# Side-chain swaps in a minibinder against a putative plant kinase

The binder covers a largely hydrophobic surface made of a short helix, a β-strand and their neighboring loops. The target is a putative non-specific serine/threonine protein kinase from the 50 kb inversion clade.

Target sequence: MLHILNRKMRIFMTLLLCFSSQMFMHYMPSATVTLALSSAIDEHALLALKEKLTNGVQDSLPSWNESLHFCEWQGVECGRRHMRVSVLHLENQNLGGTLGPSLGNLTFLRMLNLSNVNLHGEIPKQVGRLKRLQVLDLRFNHLLGEIPIELANCTNIKVICLAFNQLIGRIPACFG

Starting binder, 70 residues: MGKYKFFAIFYDEKKDEFIIFARENLKKLIEFLIKKKLNLEILGILKNEPEIKGIPYKILDENGKILKER

A model of the two together, with the target as the first chain:
């Protein structure tokens, strides 16, 4: 009974948080392909992210390879003018790994959705480099540890969804 | 309430209610959460006051003063 009540409350909370957020990047058809030298930073960061997200499993994220420009990779959306990664959405698939520090090199990222992807480990401090980030959705994972202080550096943030993880405040503080 | 822009949301299992802490900006909220050392699972952080219906909740300032409750 108690588990059912807790799940119901978490589900309501998740819906309220995400429903009240109106900040979604809409997919727009691309009529142009523009390549810039600065795009090598994003490609490198995504490949390093893939290695951590998938624990090196070869068949995970199969479109993430050099036969396609990274803006064509599944779950990756780029901004029209700068052609840098603006949305990364990989929700609802079994990646099984961790959220690696190269996340902080995707400096044009506005939305990150890694909900329900079987993530483990902690939120990396490098998230604080994402000055354009507006939506961070990490629900339904196995994240643990504390929220990094560097998250305060995401000055454009509008919503952070963390429900259904094992994130905690500071431990081992003296408990009253 | 107009000065509070960021809201951190927790669930208090013993009282069966949401506990929400409000601060003026994200930095103050994150610093408060780290110093407060709550033994509760954080559910998320929102910019602007959440709309909560049909579920008990409290919104508190940094001193534990009730800013709003239902």
């Amino acid at each position: 009974m108690l588990h059912i009540l807790n799940r119901k409350m978490r589900i309501f909370m998740t819906l309220l948080l995400c429903f009240s957020s109106q900040m979604f990047m809409h997919y727009m058809p691309s009529a142009t392909v523009t390549l810039a030298l600065s795009s090598a930073i994003d490609e490198h960061a995504l490949l390093a992210l893939k290695e951590k997200l998938t624990n090196g499993v070869q068949d995970s994220l199969p479109s993430w390879n050099e036969s396609l420009h990274f803006c064509e990779w599944q779950g990756v959306e780029c901004g029209r003018r700068h052609m840098r990664v603006s949305v990364l959405h990989l929700e609802n698939q079994n990646l099984g790994g961790t959220l690696g520090p190269s996340l902080g090199n995707l400096t044009f990222l506005r939305m990150l959705n890694l909900s329900n992807v079987n993530l483990h480990g902690e939120i990396p401090k490098q998230v604080g480099r994402l000055k354009r980030l507006q939506v961070l959705d990490l629900r339904f994972n196995h994240l643990l540890g504390e929220i990094p202080i560097e998250l305060a550096n995401c000055t454009n943030i509008k919503v952070i969804c963390l429900a259904f993880n094992q994130l905690i405040g500071r431990i081992p503080a003296c408990f009253g | 309430m107009g000065k509070y822009k960021f809201f951190a949301i927790f669930y208090d299992e013993k009282k069966d209610e949401f506990i929400i802490f409000a601060r003026e900006n994200l930095k103050k909220l994150i610093e408060f959460l780290i110093k407060k050392k709550l033994n509760l699972e954080i559910l998320g952080i929102l910019k602007n006051e959440p709309e909560i219906k049909g579920i008990p909740y409290k919104i508190l300032d940094e001193n534990g003063k009730i800013l709003k409750e239902r």

Every structure and binding verdict here comes from computation, not experiment. Each variant carries swaps in the binder and is compared with the reference, the best design so far.

## p.Leu43Ser

Problem: What does p.Leu43Ser do in the binder's third strand?

Solution: Predicted affinity falls sharply. Binder Leu43 forms backbone hydrogen bonds with target Leu162 and Ala163 and rests against Ala163, while the variant has no reliable placement. Serine offers the same backbone groups, so the pairing probably needs leucine's nonpolar support.

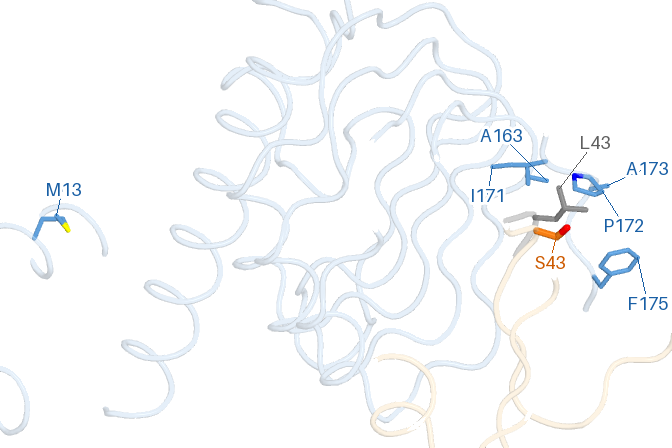
The p.Leu43Ser swap, old side chain gray and new orange, with target residues including Ala163 and Pro172 in blue. Each close-up shows one of several predicted models, with close polar atoms joined by dashes; a bond that most other predictions lack is treated as absent in the text.

## p.Leu26Glu and p.Leu43Tyr

Problem: How does p.Leu26Glu, in the first helix, fare alongside p.Leu43Tyr?

Solution: The calculation strongly disfavors the pair and finds no trustworthy arrangement. Binder Leu26 lies against target Ala152 and Ile157, nonpolar company for a carboxylate, and tyrosine may crowd the paired strands. Either swap could be responsible.

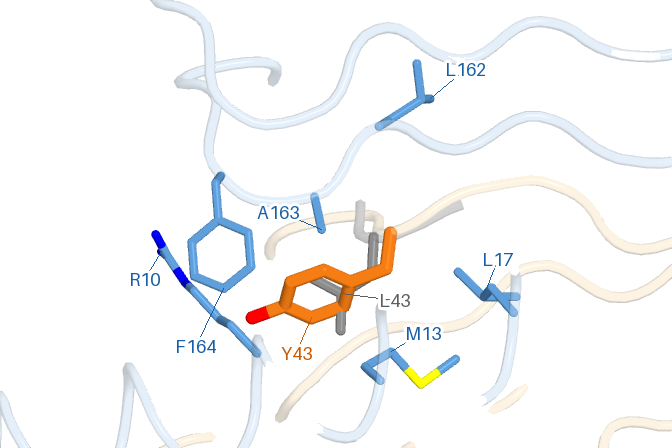
The p.Leu43Tyr swap, overlaid on the reference pose near target Leu162, Ala163 and Phe164.

## p.Phe6Ile

Problem: What follows from p.Phe6Ile in the first strand?

Solution: The variant is inferior by the score. Binder Phe6 leans on target Ile157, which the shorter isoleucine only grazes. The binder shifts and picks up contacts with target Thr14, Phe19 and Cys154, apparently without making up the difference.

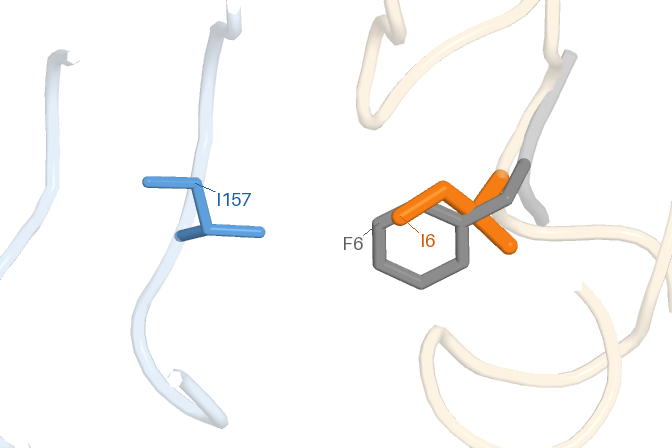
The p.Phe6Ile swap beside target Ile157.

## p.Leu40Phe and p.Ile42Glu

Problem: What happens when the loop swap p.Leu40Phe joins p.Ile42Glu in the third strand?

Solution: The pair is predicted to be severely damaging, leaving the binding geometry uncertain. Binder Leu40 only brushes target Ile168, whereas binder Ile42 nestles against target Ile147 and Leu162. Burying a charge there is the likelier cause, though this variant cannot separate the two.

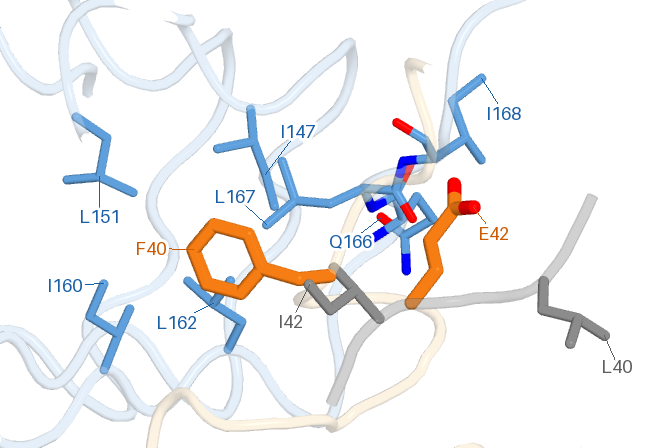
The p.Leu40Phe and p.Ile42Glu swaps, overlaid on the reference pose near target Ile147, Leu162 and Ile168.

## p.Ile30Met

Problem: How does the first helix take p.Ile30Met?

Solution: Predicted affinity falls. Binder Ile30 meets target Ile149, Leu151 and Ala152, and methionine trades Leu151 for Ile147. Elsewhere, a backbone hydrogen bond to target Gly169 appears, but binder Lys27 and Lys37 lose contacts. A branched side chain may fit this patch better than a flexible one.

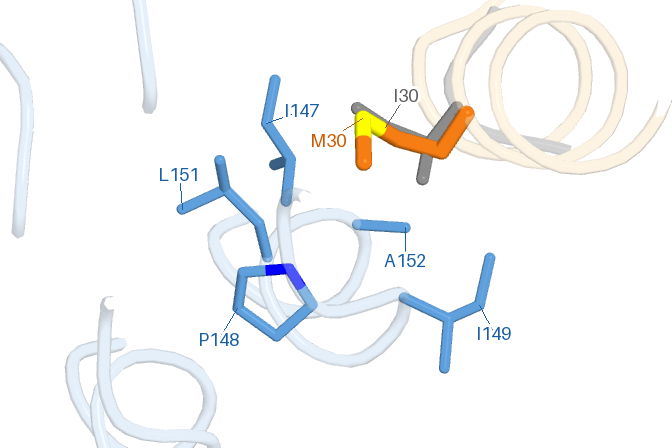
The p.Ile30Met swap among target Ile147, Ile149, Leu151 and Ala152.

## p.Lys47Ile

Problem: What is the effect of p.Lys47Ile in the third strand?

Solution: It is heavily disfavored by the calculation. Binder Lys47 pairs its backbone with target Lys158 and lies against that residue despite their like charges. The variant cannot be placed with confidence, so its contacts offer no explanation.

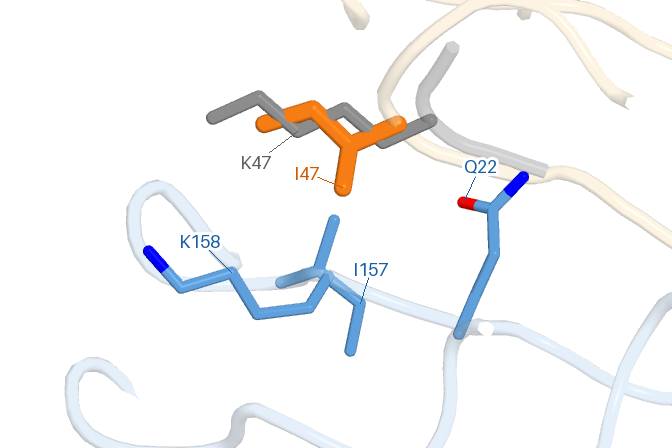
The p.Lys47Ile swap near target Ile157 and Lys158.

## p.Ile34Asn

Problem: What does p.Ile34Asn do in the first helix?

Solution: Predicted affinity rises, and this variant becomes the reference. Binder Ile34 touches target Ile149, whereas asparagine sits against target Glu146 and hydrogen-bonds to the backbone of target Ile147. Satisfying a backbone polar group at the patch's rim plausibly helps. The binder also shifts, bringing its Ile30 against target Ile147 and its Glu13 into a salt bridge with target Arg7.

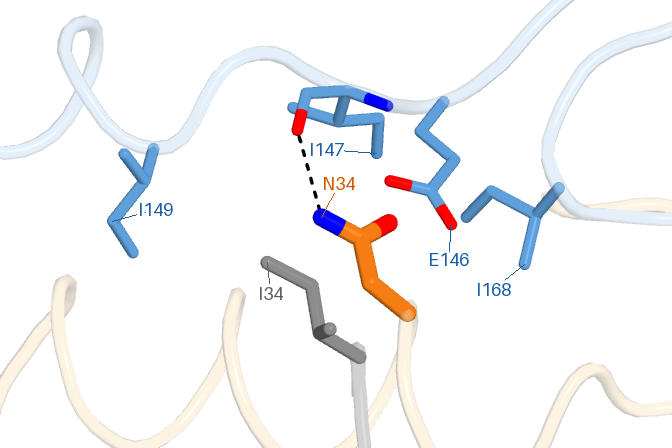
The p.Ile34Asn swap with target Glu146, Ile147 and Ile149.

## p.Leu26Met

Problem: How does p.Leu26Met fare in the same helix?

Solution: It is predicted to be tolerated, and the reference stays. Both hydrophobic side chains contact target Ala152. The binder moves and loses contacts, including the salt bridge to target Arg7, which suggests that this bridge matters little.

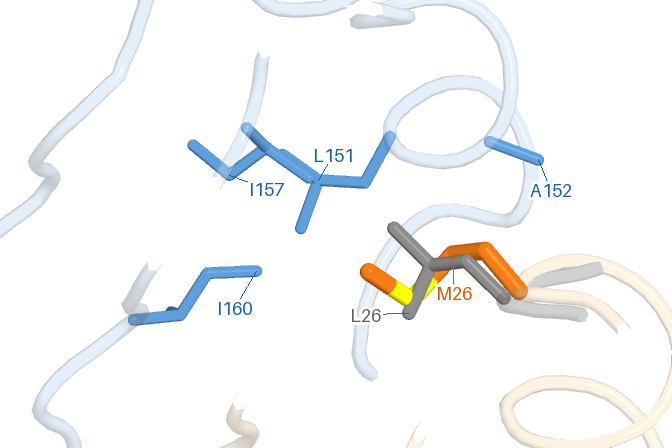
The p.Leu26Met swap near target Ala152, Ile157 and Ile160.

## p.Ile30Ala and p.Leu38Val

Problem: What comes of p.Ile30Ala in the helix with p.Leu38Val in the following loop?

Solution: The variant is far inferior by the score. Binder Ile30 fits against target Ile147, Ile149 and Leu151, while alanine scarcely reaches the first two. Binder residue 38 makes only glancing contact either way, so lost hydrophobic bulk at position 30 is the probable, though unisolated, cause.

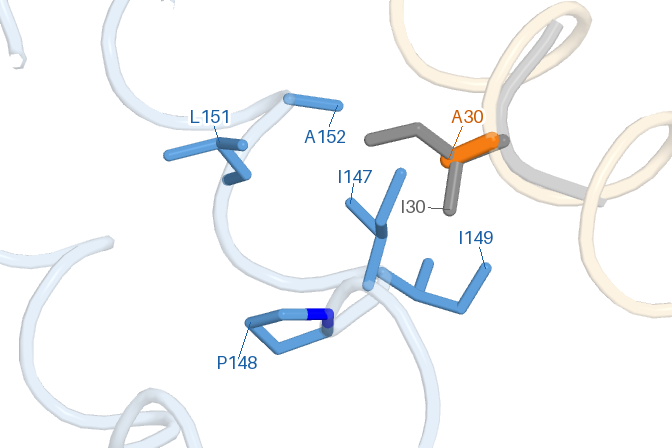
The p.Ile30Ala swap facing target Ile147, Ile149 and Leu151.

## p.Ile45Leu

Problem: What does p.Ile45Leu change in the third strand?

Solution: Predicted affinity holds steady, and the swap is not kept. Either isomer contacts target Ile160 and shares backbone hydrogen bonding with it, so the exact branching seems unimportant.

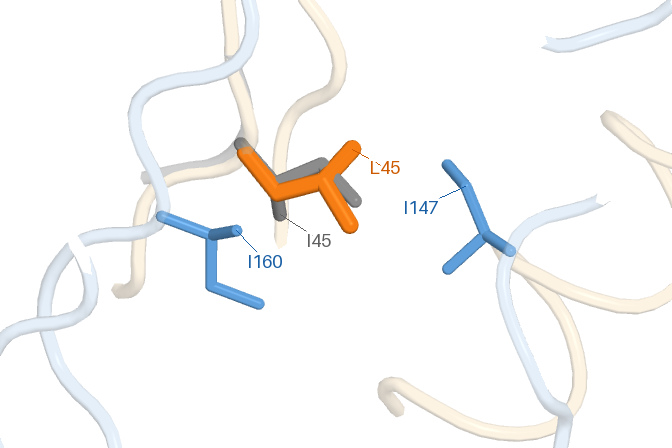
The p.Ile45Leu swap beside target Ile147 and Ile160.

## p.Ile42Phe

Problem: How does the third strand respond to p.Ile42Phe?

Solution: The calculation favors this variant, making it the reference. Binder Ile42 contacts target Leu162 and Ile168. As the binder resettles, phenylalanine keeps both and also reaches target Ile147. The larger ring probably fills this hydrophobic hollow more completely, consistent with the poor result for the glutamate-containing variant.

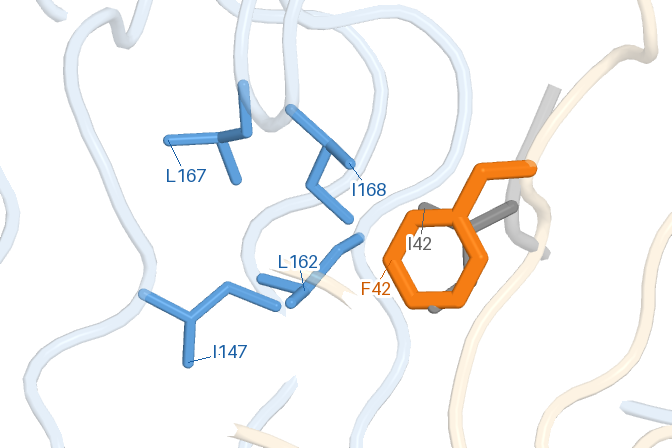
The p.Ile42Phe swap among target Ile147, Leu162 and Ile168.

## p.Leu38Pro and p.Glu41Phe

Problem: What results from p.Leu38Pro in the loop and p.Glu41Phe in the third strand?

Solution: The pair is predicted to be advantageous, and both swaps enter the reference. Binder Glu41 touches target Phe164, and phenylalanine adds target Pro172. Binder Pro38, like the leucine it replaces, hardly meets the target, but may stiffen the loop. In the shifted complex, binder Lys37 forms a salt bridge with target Glu146, and binder Leu40 pairs its backbone with target Arg170. Neither swap can take sole credit.

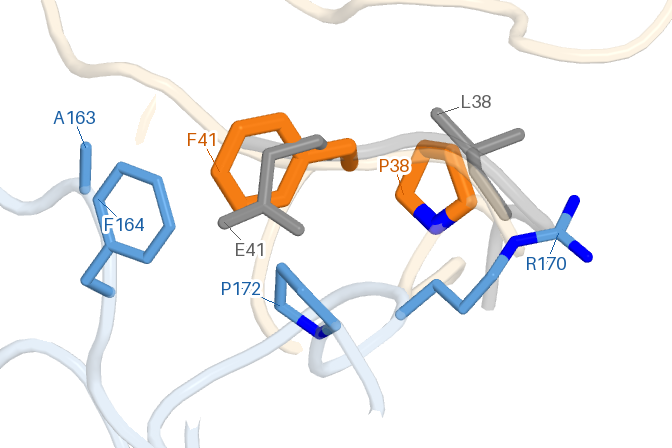
The p.Leu38Pro and p.Glu41Phe swaps with target Phe164, Arg170 and Pro172.

## p.Lys47Pro and p.Lys53Asp

Problem: How does p.Lys47Pro fare with the loop swap p.Lys53Asp?

Solution: Predicted affinity falls steeply. Binder Pro47 still touches target Lys158, but the backbone hydrogen bond is gone. Proline lacks an amide hydrogen and suits strands poorly. It is the likelier cause, since binder residue 53 has no persistent target contact in either form.

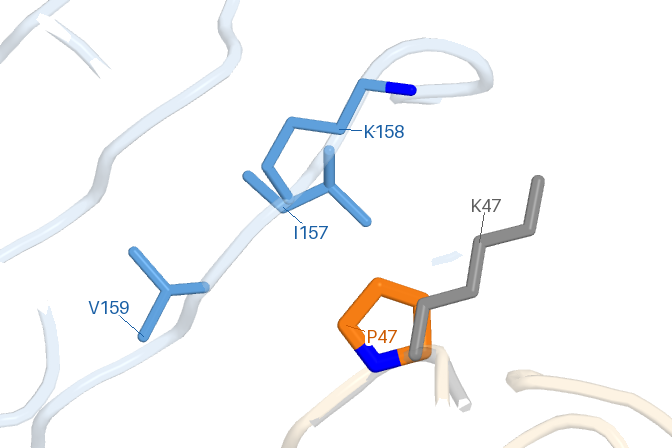
The p.Lys47Pro swap near target Lys158 and Val159, with the old binder overlaid on the new pose.

## p.Phe41Trp

Problem: What does a larger ring do in p.Phe41Trp?

Solution: The variant is equivalent by the score and is not adopted. Tryptophan keeps the contact with target Pro172 and exchanges target Phe164 for Ile11 and Arg170, with no evident benefit.

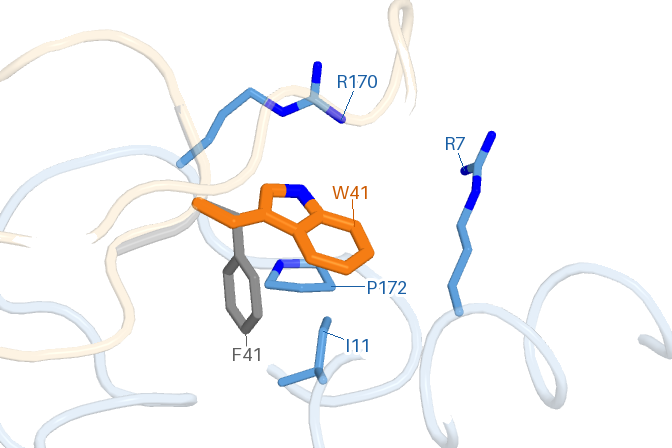
The p.Phe41Trp swap near target Ile11, Arg170 and Pro172, with the old binder superimposed.

## p.Leu40Phe

Problem: What does p.Leu40Phe do on its own?

Solution: It is predicted to be tolerated, leaving the reference unchanged. Both residues hold target Arg170 through the backbone, which may explain the indifference. This points further toward p.Ile42Glu in the earlier pair, although the reference has since changed.

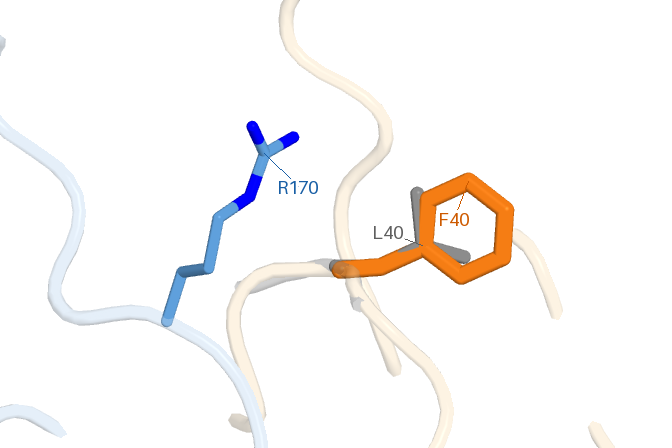
The p.Leu40Phe swap beside target Arg170.

## p.Phe41Asn

Problem: How does a small polar residue fare in p.Phe41Asn?

Solution: The calculation has no clear preference, so phenylalanine stays. Asparagine gives up target Phe164 and Pro172 and finds no lasting partner. The ring's contacts therefore seem dispensable, and the earlier gain may owe more to binder Pro38 or to removing binder Glu41.

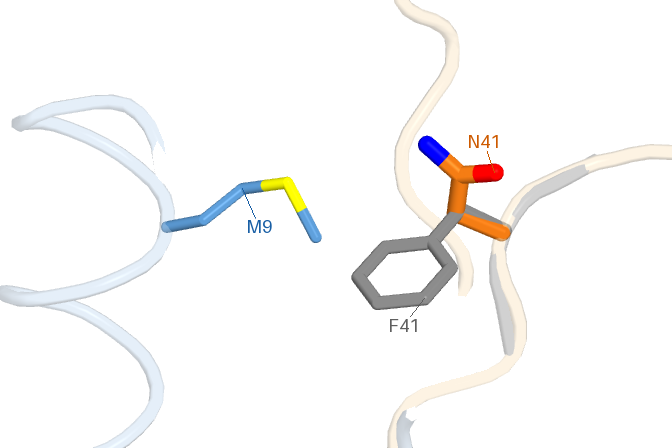
The p.Phe41Asn swap with target Met9, the old binder overlaid on the new pose.

## p.Glu49Met and p.Leu60Lys

Problem: What follows from p.Glu49Met in a loop and p.Leu60Lys in the fourth strand?

Solution: Predicted affinity is essentially unchanged, and neither swap is kept. This fits their surroundings, as neither position consistently touches the target before or after.

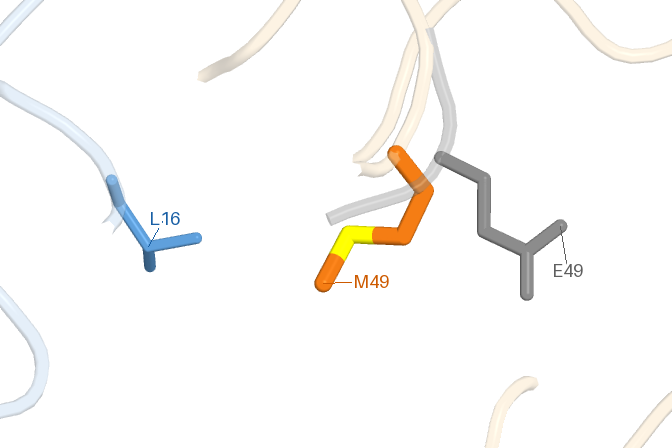
The p.Glu49Met swap with target Leu16, the old binder superimposed.

## p.Leu26Val and p.Lys47Glu

Problem: What happens when p.Leu26Val in the helix accompanies p.Lys47Glu in the strand?

Solution: The pair is strongly disfavored by the calculation. Binder Leu26 reaches target Ala152 and Ile160, while valine retains only Ala152. Binder Glu47 keeps lysine's contacts with target Lys158 and even adds a salt bridge. Lost packing may outweigh that bridge, or glutamate may itself be harmful, since every variant replacing binder Lys47 fares badly.

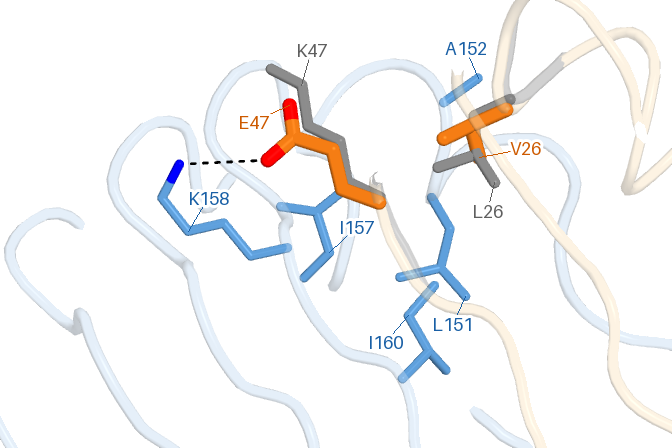
The p.Leu26Val and p.Lys47Glu swaps with target Ala152, Lys158 and Ile160.

## The resulting design

The best design carries p.Ile34Asn, p.Leu38Pro, p.Glu41Phe and p.Ile42Phe. It is far superior to the start by the score, and its interface is confidently predicted.

Final sequence: MGKYKFFAIFYDEKKDEFIIFARENLKKLIEFLNKKKPNLFFLGILKNEPEIKGIPYKILDENGKILKER

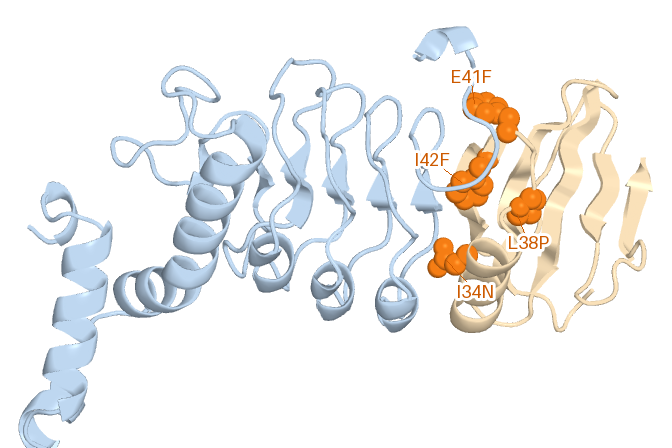
The whole final complex, target pale blue and binder pale orange, with side chains that differ from the start as orange spheres.

## What this target wants

The predictions favor a binder strand whose residues 43, 45 and 47 pair with the target backbone between Lys158 and Ala163, extended by a backbone bond from binder residue 40 to target Arg170. Along this strand they favor leucine at 43, isoleucine or leucine at 45, and lysine at 47.

They also favor substantial hydrophobic side chains beside that pairing: binder Phe42 among target Ile147, Leu162 and Ile168, binder Ile30 against target Ile147, Ile149 and Leu151, and leucine or methionine at binder position 26 against target Ala152. The rim appears to suit polar groups, with binder Asn34 bonding to the backbone of target Ile147 and binder Lys37, next to Pro38, pairing with target Glu146. Binder positions 40, 41, 49 and 60 look permissive.

In the binder, the calculations argue against isoleucine at 6, methionine at 30, serine at 43 and isoleucine at 47. Paired swaps suggest, less certainly, avoiding negative charge at 26 or 42, smaller side chains at 26 or 30, and proline at 47.